# A nanobody against a DUF7344 protein

How does a binder grip a surface that offers little to bury and carries plenty of negative charge? The target, a DUF7344 domain-containing protein from unclassified Halobacteriales, presents alanine-rich helices, a proline and short stretches of strand and loop, interspersed with carboxylates. Covering the nonpolar atoms releases water, but covering a carboxylate without giving it a partner costs energy.

The structures and outcomes discussed here are computed predictions, plausible but never checked by measurement.

Target, possibly one domain of the full protein: MSSSGESADHSTVPEEVVADLLDSRRRCHLLAQLAASDGEALVEDLVAAVGAAEQNCGPSELDESTLGEVREEVFERHVPKLTATGVVEYDSMLDRLQLETPEVASRAAEELTDSGGNEVSQKQ

Starting nanobody: QVQLQESGGGLVQPGGSLRLSCAASGSIFGAAMVGWYRQPPGKQREWVATIYKGGRTSYADSVKGRFAISRDNAKNTVYLQMNDLKPEDTAVYYCNAFYGFRISWGQGTQVTVSS

Here is the predicted structure of the unmutated complex.
């Protein structure tokens, strides 16, 4: 079987992969928070930002149990999946994530807004 | 929440250039990212380029070296300079902005590269 197709974009993430990545609200929060931080952030800052977004509070208001839960899931499930798919790059020396596919983060933000549930209590 | 309007589309010959504008209502200073996307006839919308608040830029492989995204905060506008246009670049071009953890989309502007 020969594969002689024209591939013009090596960074395009297949739609099926994107859909799977966006199936987790926590992963959507992670991507949205990373985008809000100029596309790069220290993992610990990102964990705090995700937890705060989920609890609709400031990061200093999170208890250690919540932070621990978020940190564990982020490191065990989300970072590996995001790096394996090329959506995020992880720098283990700096403990830093960098967003490689801004369009996936835009879709993640749309998922959070369109799905509701955690919306701020404003005219919506 | 930012409201966006694209302009600058039109009909151009292959090899030509266009500059698209994405003008925002209010200040775009708070947008963490502003992106350009395009939807070719009969195809899915695809990402083209992004500029972050800090100035970092990123491009789809299909447009690298030909397109340039930039921001003019004084004019509250983001631009997409498109050079060496090809028939494959024919599409409706949209901008969006990530601001306040929300995405706002423009209405789109048609770019047609005659072949």
């Amino acid at each position: 079987m020969s594969s002689s197709g024209e591939s013009a974009d090596h960074s395009t993430v297949p739609e099926e992969v994107v859909a799977d990545l966006l199936d987790s609200r926590r992963r959507c929060h992670l991507l949205a928070q990373l985008a809000a931080s100029d596309g790069e952030a220290l993992v610990e800052d990102l964990v705090a930002a995700v937890g705060a977004a989920e609890q609709n509070c400031g990061p200093s208001e999170l208890d250690e149990s919540t932070l621990g839960e978020v940190r564990e899931e982020v490191f065990e499930r989300h970072v590996p999946k995001l790096t394996a798919t090329g959506v995020v790059e992880y720098d283990s020396m700096l403990d830093r994530l960098q967003l490689e596919t801004p369009e996936v983060a835009s879709r993640a933000a749309e998922e959070l807004t369109d799905s509701g549930g955690n919306e701020v209590s404003q005219k919506q | 929440q930012v409201q966006l309007q694209e302009s600058g589309g039109g009909l151009v010959q292959p090899g030509g250039s266009l500059r698209l504008s994405c003008a925002a209502s209010g200040s775009i200073f708070g947008a963490a990212m502003v992106g350009w996307y395009r939807q070719p006839p009969g195809k899915q919308r695809e990402w083209v380029a992004t500029i972050y608040k800090g100035g970092r830029t990123s491009y789809a492989d299909s447009v690298k070296g030909r397109f340039a995204i930039s921001r003019d905060n004084a004019k509250n506008t983001v631009y997409l300079q498109m050079n060496d246009l090809k028939p494959e670049d024919t599409a409706v071009y949209y901008c969006n902005a990530f601001y306040g953890f929300r995405i706002s989309w423009g209405q789109g502007t048609q770019v047609t590269v005659s072949s």

Numbering runs sequentially along each chain and follows no antibody scheme. Each variant is made from, and compared with, the best design so far, called the incumbent. Substitutions are always in the binder.

## CDR3 on the helices, CDR2 on the loop

The first variant changes F to N at position 101, where the CDR3 ring rests on target Q33 and A36. What this substitution does, in the prediction, is reduce binding, and the starting design remains the incumbent. The model finds no reliable placement for the binder. A small amide may cover this helix poorly.

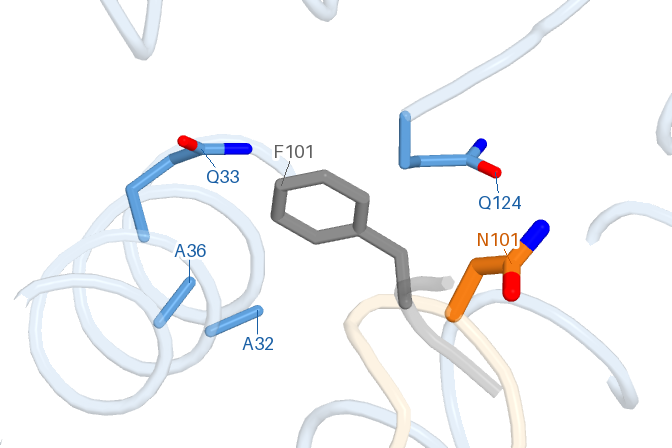
F to N at position 101 near target A32, Q33 and A36, with the old side chain gray, the new one orange and target residues blue. Here and below, any dashes link polar atoms that lie close in one sampled model; the text counts only contacts that most of the models share.

Next comes Y to F at position 52, in CDR2, where the tyrosine lies against target D38 and G39. When introduced into this binder, it greatly improves predicted binding, and the variant becomes the incumbent. The ring keeps those contacts and adds target L99 and P102. Binder R56 gains a hydrogen bond to the target L99 backbone, while binder I103 leaves target A109. Removing the hydroxyl probably lets the ring settle against nonpolar atoms without burying a polar group.

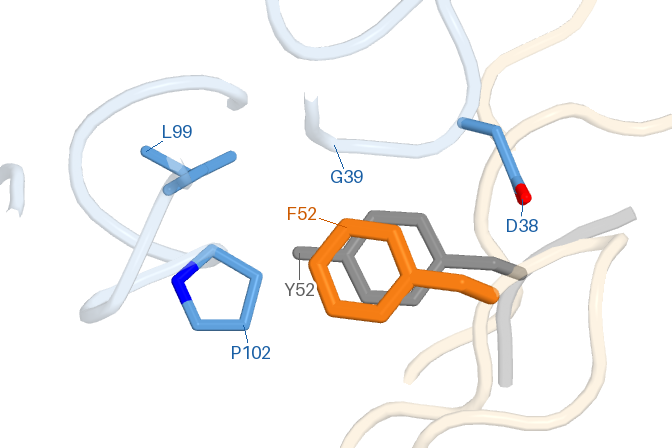
Y to F at position 52, with target D38, G39, L99 and P102.

Three substitutions now come together: G to M at position 54, S to G at 58 and I to W at 103. The glycine backbone hydrogen-bonds to target D38, the serine touches target P102, and the isoleucine meets target S106 and E110. The predicted outcome for engagement is a large loss, so the incumbent stays. No dependable complex emerges. The larger side chains may crowd the interface, but their effects cannot be separated.

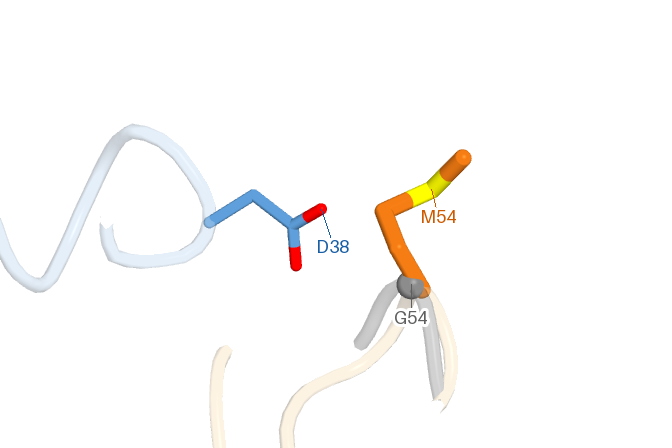
G to M at position 54, laid onto the earlier pose beside target D38.

Consider A to V at position 32, F to N at 52 and K to E at 53. The alanine touches target A36, the ring spans target D38, G39, L99 and P102, and the lysine backbone bonds to target D38. This combination makes predicted binding much weaker and is dropped. The binder has no settled position. Losing the ring and putting an acid near target D38 are both plausible causes.

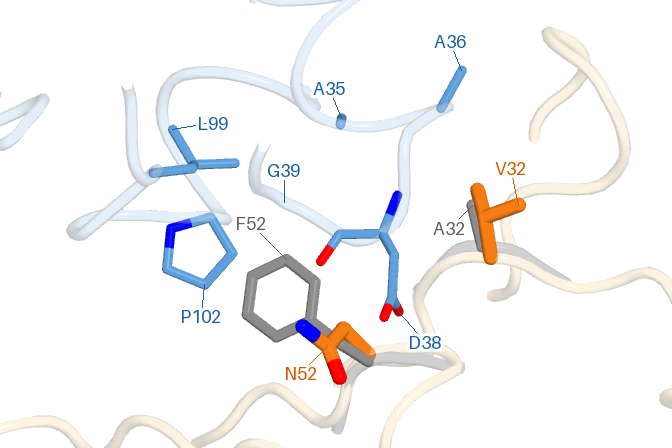
F to N at position 52 and A to V at 32, laid onto the earlier pose near target A36, D38, G39, L99 and P102.

Another set is G to N at position 54, T to I at 57 and F to T at 101. The glycine bonds to target D38 through its backbone, the threonine has no lasting contact, and the phenylalanine covers target A32, Q33 and A36. The modelled outcome is an improvement, and all three carry forward.

Binder N54 keeps the backbone bond, I57 stays clear of the target, and T101 retains target A32 and Q33. Elsewhere, binder A32 reaches target D38, binder M33 reaches target L99, and binder Y37 bonds to target S106. Binder F52, F98 and I103 let go of target L99, A36 and E110, respectively. No single substitution can take the credit, but position 101 evidently can do without a ring.

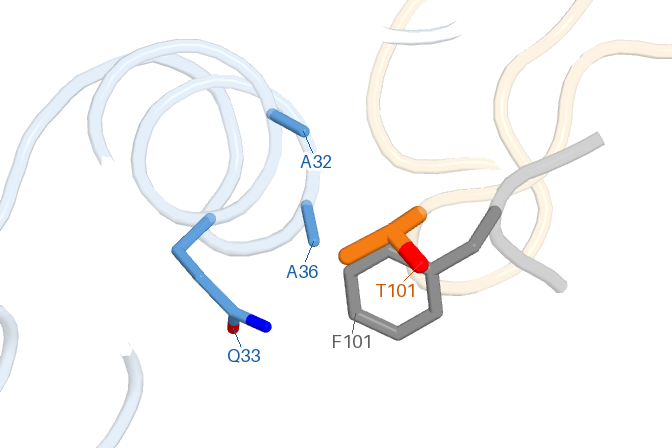
F to T at position 101, with target A32, Q33 and A36.

The next variant has K to Y at position 53, S to Y at 58 and F to N at 98. The lysine backbone bonds to target D38, the serine grazes target E100, and the phenylalanine lies across target A35, S106 and A109. What these substitutions are predicted to do is reduce binding sharply, and they are discarded. The model cannot place the binder with confidence. An amide at 98 may be a poor match for the alanines, though either tyrosine could also interfere.

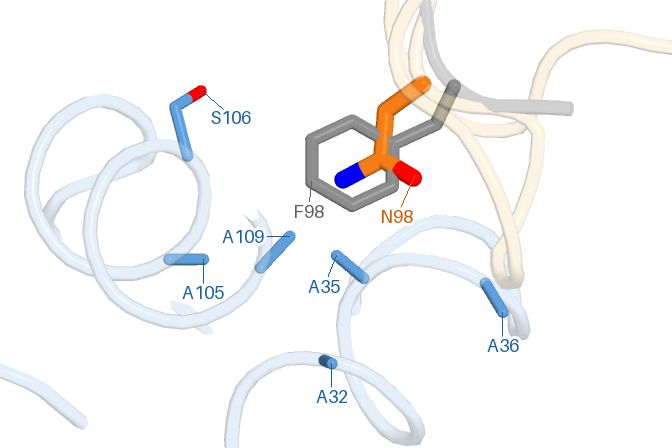
F to N at position 98, laid onto the earlier pose near target A35, S106 and A109.

## CDR2 around the target's aspartate and strand

Take N to F at position 54, whose backbone bonds to target D38. Introduced alone, it impairs predicted binding, and the asparagine stays. The ring only brushes target D38 and the backbone bond disappears, although binder M33 gains one to the same aspartate. This acidic edge probably offers a ring too little to offset the disturbance.

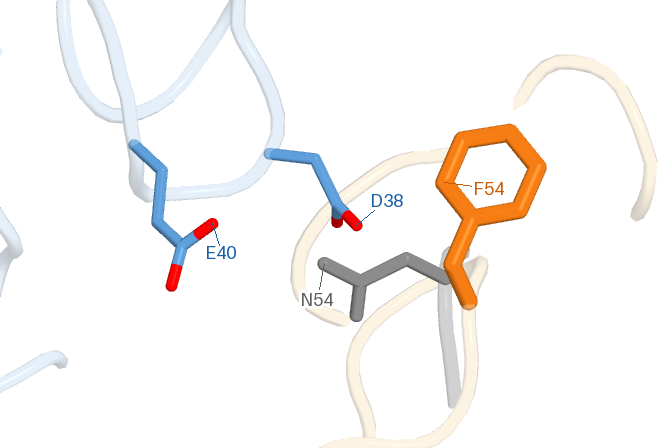
N to F at position 54, with target D38 and E40.

Now try T to N at position 50, N to D at 54 and N to D at 96. These residues respectively touch target P102, bond through the backbone to target D38, and graze target S106. The computed outcome is a heavy loss, leaving the incumbent in place. No convincing complex forms. Added carboxylates could be repelled by this acidic surface, and the amide may suit the proline poorly.

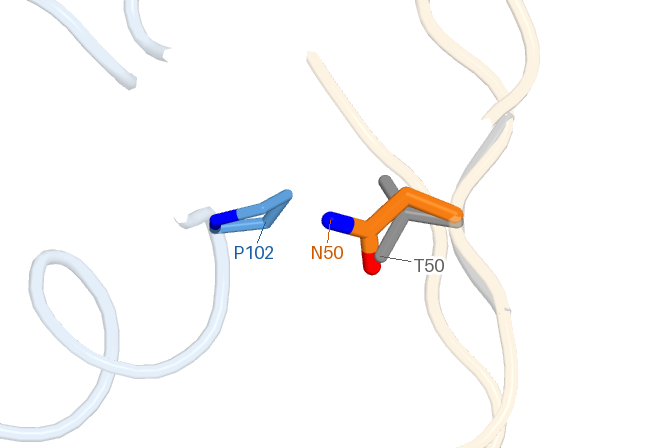
T to N at position 50, laid onto the earlier pose beside target P102.

A single substitution follows, R to T at position 56. The arginine lies along target Q98 and hydrogen-bonds to the target L99 backbone. The change makes predicted binding far weaker and is not kept. The binder's placement becomes uncertain, probably because threonine is too short to reach the strand.

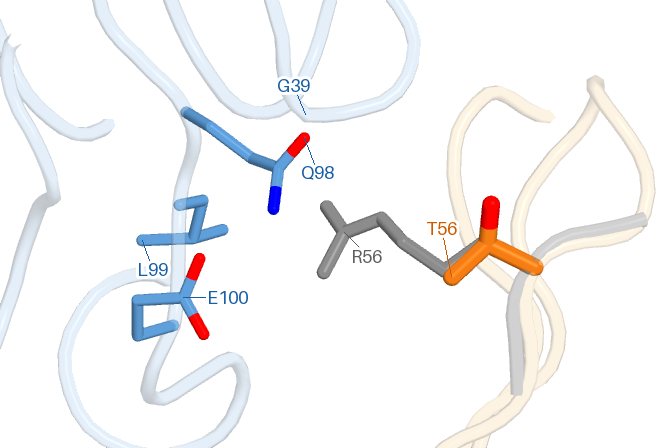
R to T at position 56, laid onto the earlier pose near target Q98, L99 and E100.

Another variant combines T to G at position 50, F to L at 52 and R to Q at 56. The threonine and the ring share target P102, the ring also covers target D38 and G39, and the arginine holds target Q98 and L99. The predicted outcome is a steep decline, and the incumbent stands. No trustworthy arrangement is found. Every side chain shrinks, which may remove support from proline and strand at once.

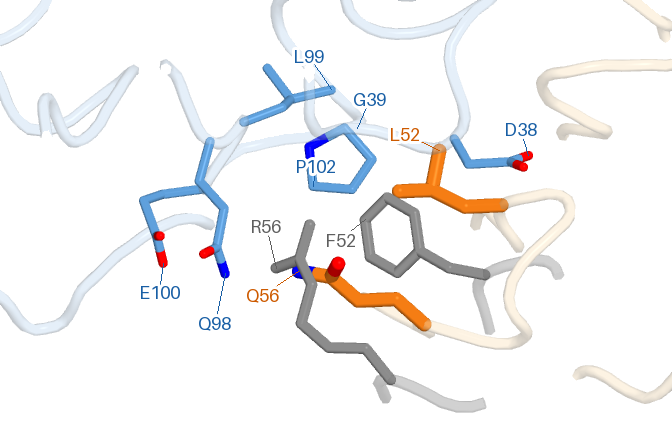
F to L at position 52 and R to Q at 56, with target D38, G39, Q98, L99 and P102.

## The helical face and the CDR2 contacts beside it

Here the substitutions are K to R at position 53, F to L at 98 and I to N at 103. The lysine backbone bonds to target D38. The other two residues share target S106 and A109, with the ring also on target A35. What the set does, in the model, is greatly reduce binding, and it is set aside.

The binder moves to a different pose. Its R53 forms salt bridges with target E44 and D45, its L98 touches target L67, and its N103 bonds to the backbone of target P59 and S60. New polar contacts do not by themselves make a better design.

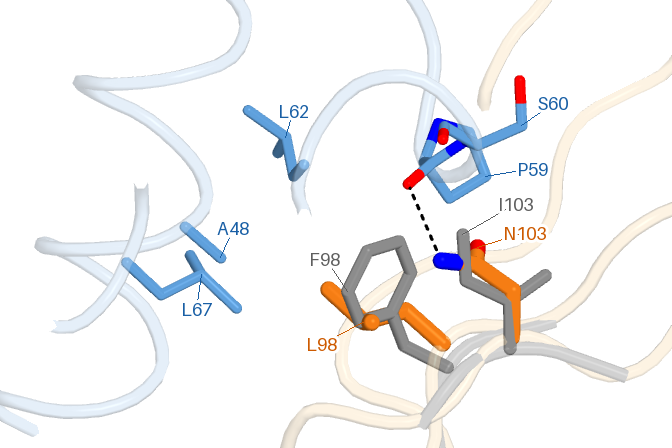
F to L at position 98 and I to N at 103, with the old binder laid onto the new pose near target P59, S60 and L67.

Next are R to S at position 56, T to D at 101 and I to Y at 103. The arginine holds target Q98 and L99, the threonine meets target A32 and Q33, and the isoleucine meets target S106 and A109. Together they severely impair predicted binding, so none is retained. The complex is poorly defined. Shortening residue 56 might suffice to explain this, leaving the other two unjudged.

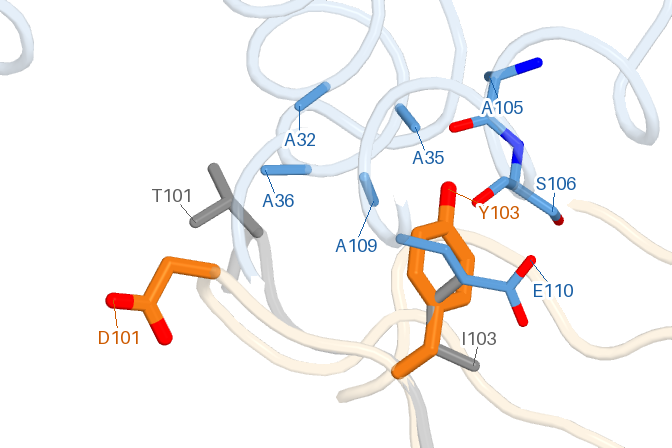
I to Y at position 103 and T to D at 101, laid onto the earlier pose near target A32, S106 and A109.

R to K at position 56 keeps the positive charge on the residue that contacts target Q98 and bonds to the target L99 backbone. The predicted outcome for engagement is a large loss, and arginine stays. Lysine only skims target Q98, L99 and E100, without the hydrogen bond. Charge alone seems insufficient: arginine's reach and flat, hydrogen-donating guanidinium probably matter.

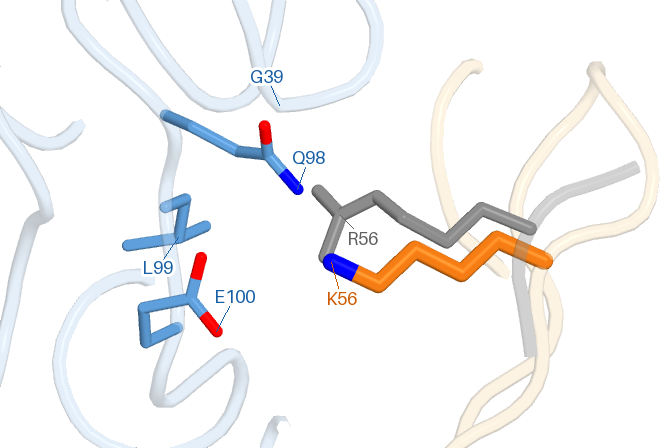
R to K at position 56, with target Q98, L99 and E100.

T to F at position 50 enlarges a residue resting on target P102. It makes modelled binding weaker, so threonine is kept. The ring touches target P102 and E103, while binder A32 loses target D38. The extra bulk may nudge the binder aside or shield the glutamate from water.

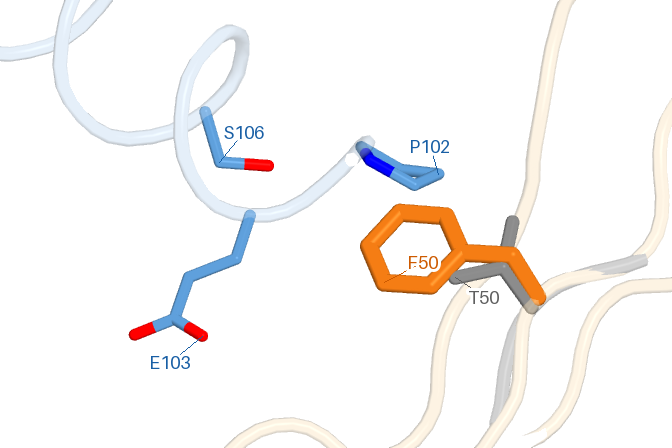
T to F at position 50, with target P102, E103 and S106.

The following variant carries A to V at position 32, F to T at 52 and G to D at 100. The alanine touches target A36 and D38, the ring covers target D38, G39 and P102, and the glycine just reaches target A36. The predicted outcome is a marked decline, and the incumbent holds. The binder finds no reliable seat. Loss of the ring is again a suspect, though not an isolated one.

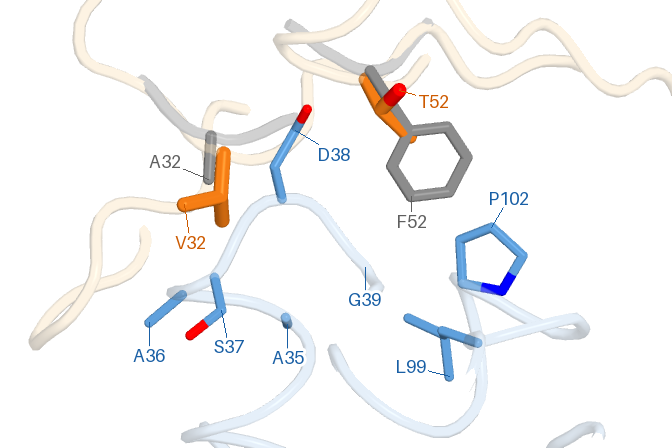
F to T at position 52 and A to V at 32, laid onto the earlier pose near target A36, D38, G39 and P102.

Now take K to R at position 53, F to L at 98 and I to V at 103. As before, the lysine backbone bonds to target D38, the ring touches target A35, and both nonpolar residues meet target S106 and A109. What this set is predicted to do is boost binding, and it becomes the incumbent.

Binder R53 lies against target D38 and forms a salt bridge with it, L98 keeps target A35, and V103 touches target E110. Binder M33 trades target L99 for A105 and S106, and binder F52 regains target L99. Binder A32 leaves target D38, and binder Y37 loses its bond to target S106.

The earlier variant with R53 and L98 differs only in having asparagine at 103. Valine is therefore strongly preferred to asparagine in the model, perhaps because a compact nonpolar group sits better against the helix. The gain over the previous incumbent still belongs to the whole set.

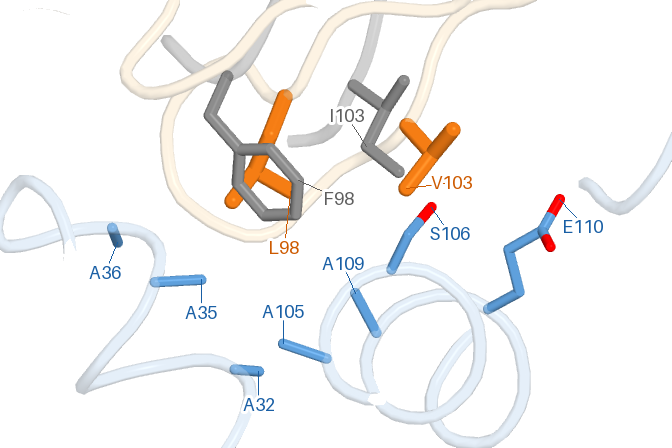
F to L at position 98 and I to V at 103, with target A35, S106, A109 and E110.

Consider M to F at position 33, R to F at 56 and V to D at 103. The methionine spans target A35, P102, A105 and S106, the arginine holds target Q98 and L99, and the valine touches target E110. Once introduced, these substitutions badly impair predicted binding and are dropped. The binder adopts another pose, with its F33 on target P59, its F56 on target Q33 and A36, and its D103 bonded to target S60. Losing the strand bond and placing an acid beside target E110 could each disfavor the original arrangement.

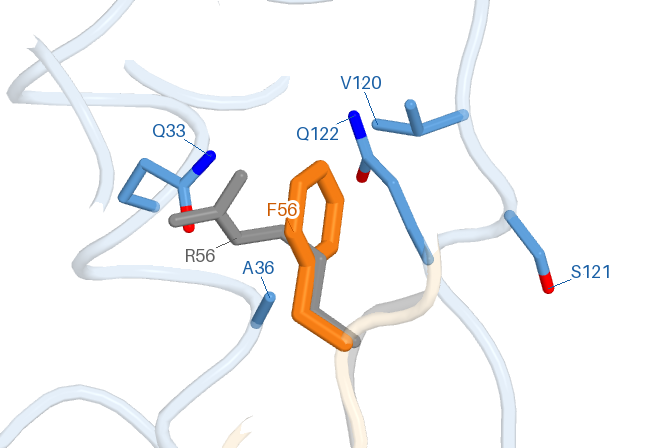
R to F at position 56, with the old binder laid onto the new pose near target Q33 and A36.

Another combination is R to G at position 53, S to D at 58 and G to P at 100. The arginine pairs with target D38, the serine touches target P102, and the glycine grazes target A36. The computed outcome is a large loss, so the incumbent remains.

Binder G53 and N54 make backbone bonds to target D38, but the salt bridge is gone. Binder D58 still touches target P102, while binder P100 has no stable contact. Binder L98 slides from target A35 to A109, binder R56 leaves target Q98, and binder D61 loses its bond to target S11. Removing a positive charge and adding a negative one probably suits this acidic site poorly.

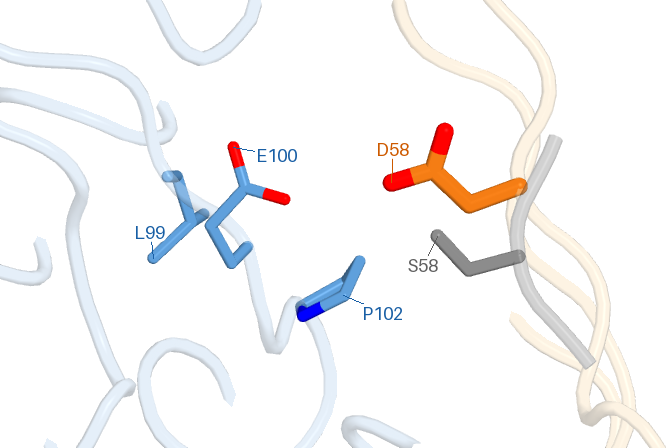
S to D at position 58, with target L99, E100 and P102.

Then come N to Y at position 54, Y to D at 59 and N to T at 96. Residue 54 brushes target D38 and E40, residue 59 has no persistent contact, and residue 96 hydrogen-bonds to target S106. These substitutions make predicted binding much weaker and are not adopted. The pose shifts: binder Y54 lies on target D38 and bonds to it through the backbone, while binder R53 loses its salt bridge. Binder D59 and T96 make no lasting contact, and the bond from binder D61 to target S11 disappears. The tyrosine may displace the arginine, though that is not tested separately.

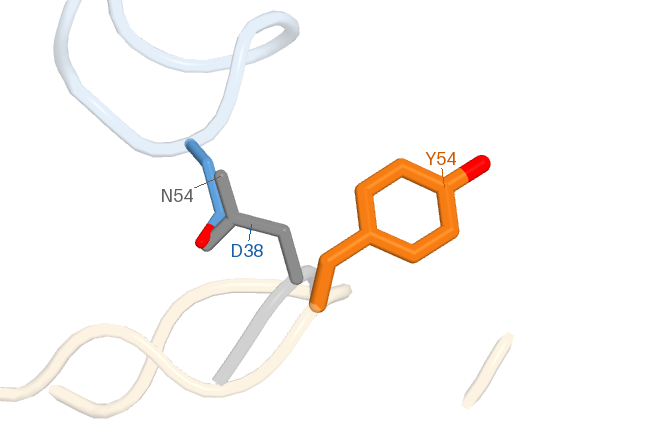
N to Y at position 54, with the old binder laid onto the new pose beside target D38.

## The whole interface

The best design overall is the incumbent carrying F52, R53, N54, I57, L98, T101 and V103. Its predicted binding is far better than that of the starting design, and its interface is modelled with confidence.

Final nanobody: QVQLQESGGGLVQPGGSLRLSCAASGSIFGAAMVGWYRQPPGKQREWVATIFRNGRISYADSVKGRFAISRDNAKNTVYLQMNDLKPEDTAVYYCNALYGTRVSWGQGTQVTVSS

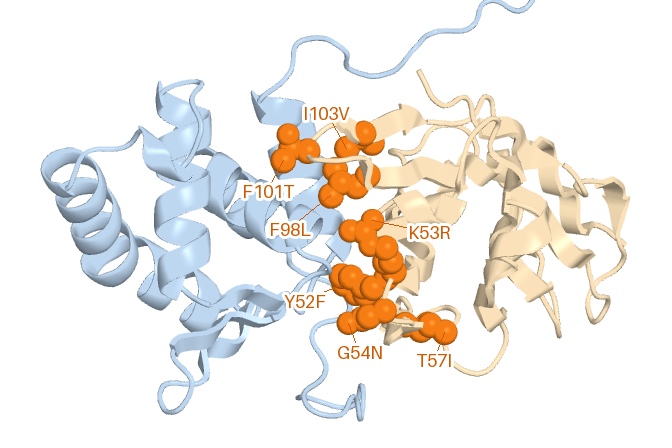
The final complex, with the target pale blue, the binder pale orange and side chains that differ from the start as orange spheres.

The predictions favor a nonpolar center around target P102, formed by binder M33, W47, T50 and F52. The clearest single preferences are phenylalanine over tyrosine at 52 and arginine at 56, where it reaches the target L99 backbone.

On the helices, they favor modest side chains: binder L98 on target A35, T101 on target A32 and V103 on target E110. Around these sit polar partners, with binder R53 pairing with target D38, K64 with target D9, N96 with target S106 and W105 with target E110. This evidence is less direct, since these residues either arrive in groups or are never changed alone.

The predictions argue against phenylalanine at 50 or 54, asparagine at 101 or 103, and replacing R56, even with lysine. Every variant that adds an acidic residue also fares much worse in the model, though always alongside other substitutions. The favored binder covers the small nonpolar patch closely and meets its acidic rim with well-placed positive charges and hydrogen-bond donors.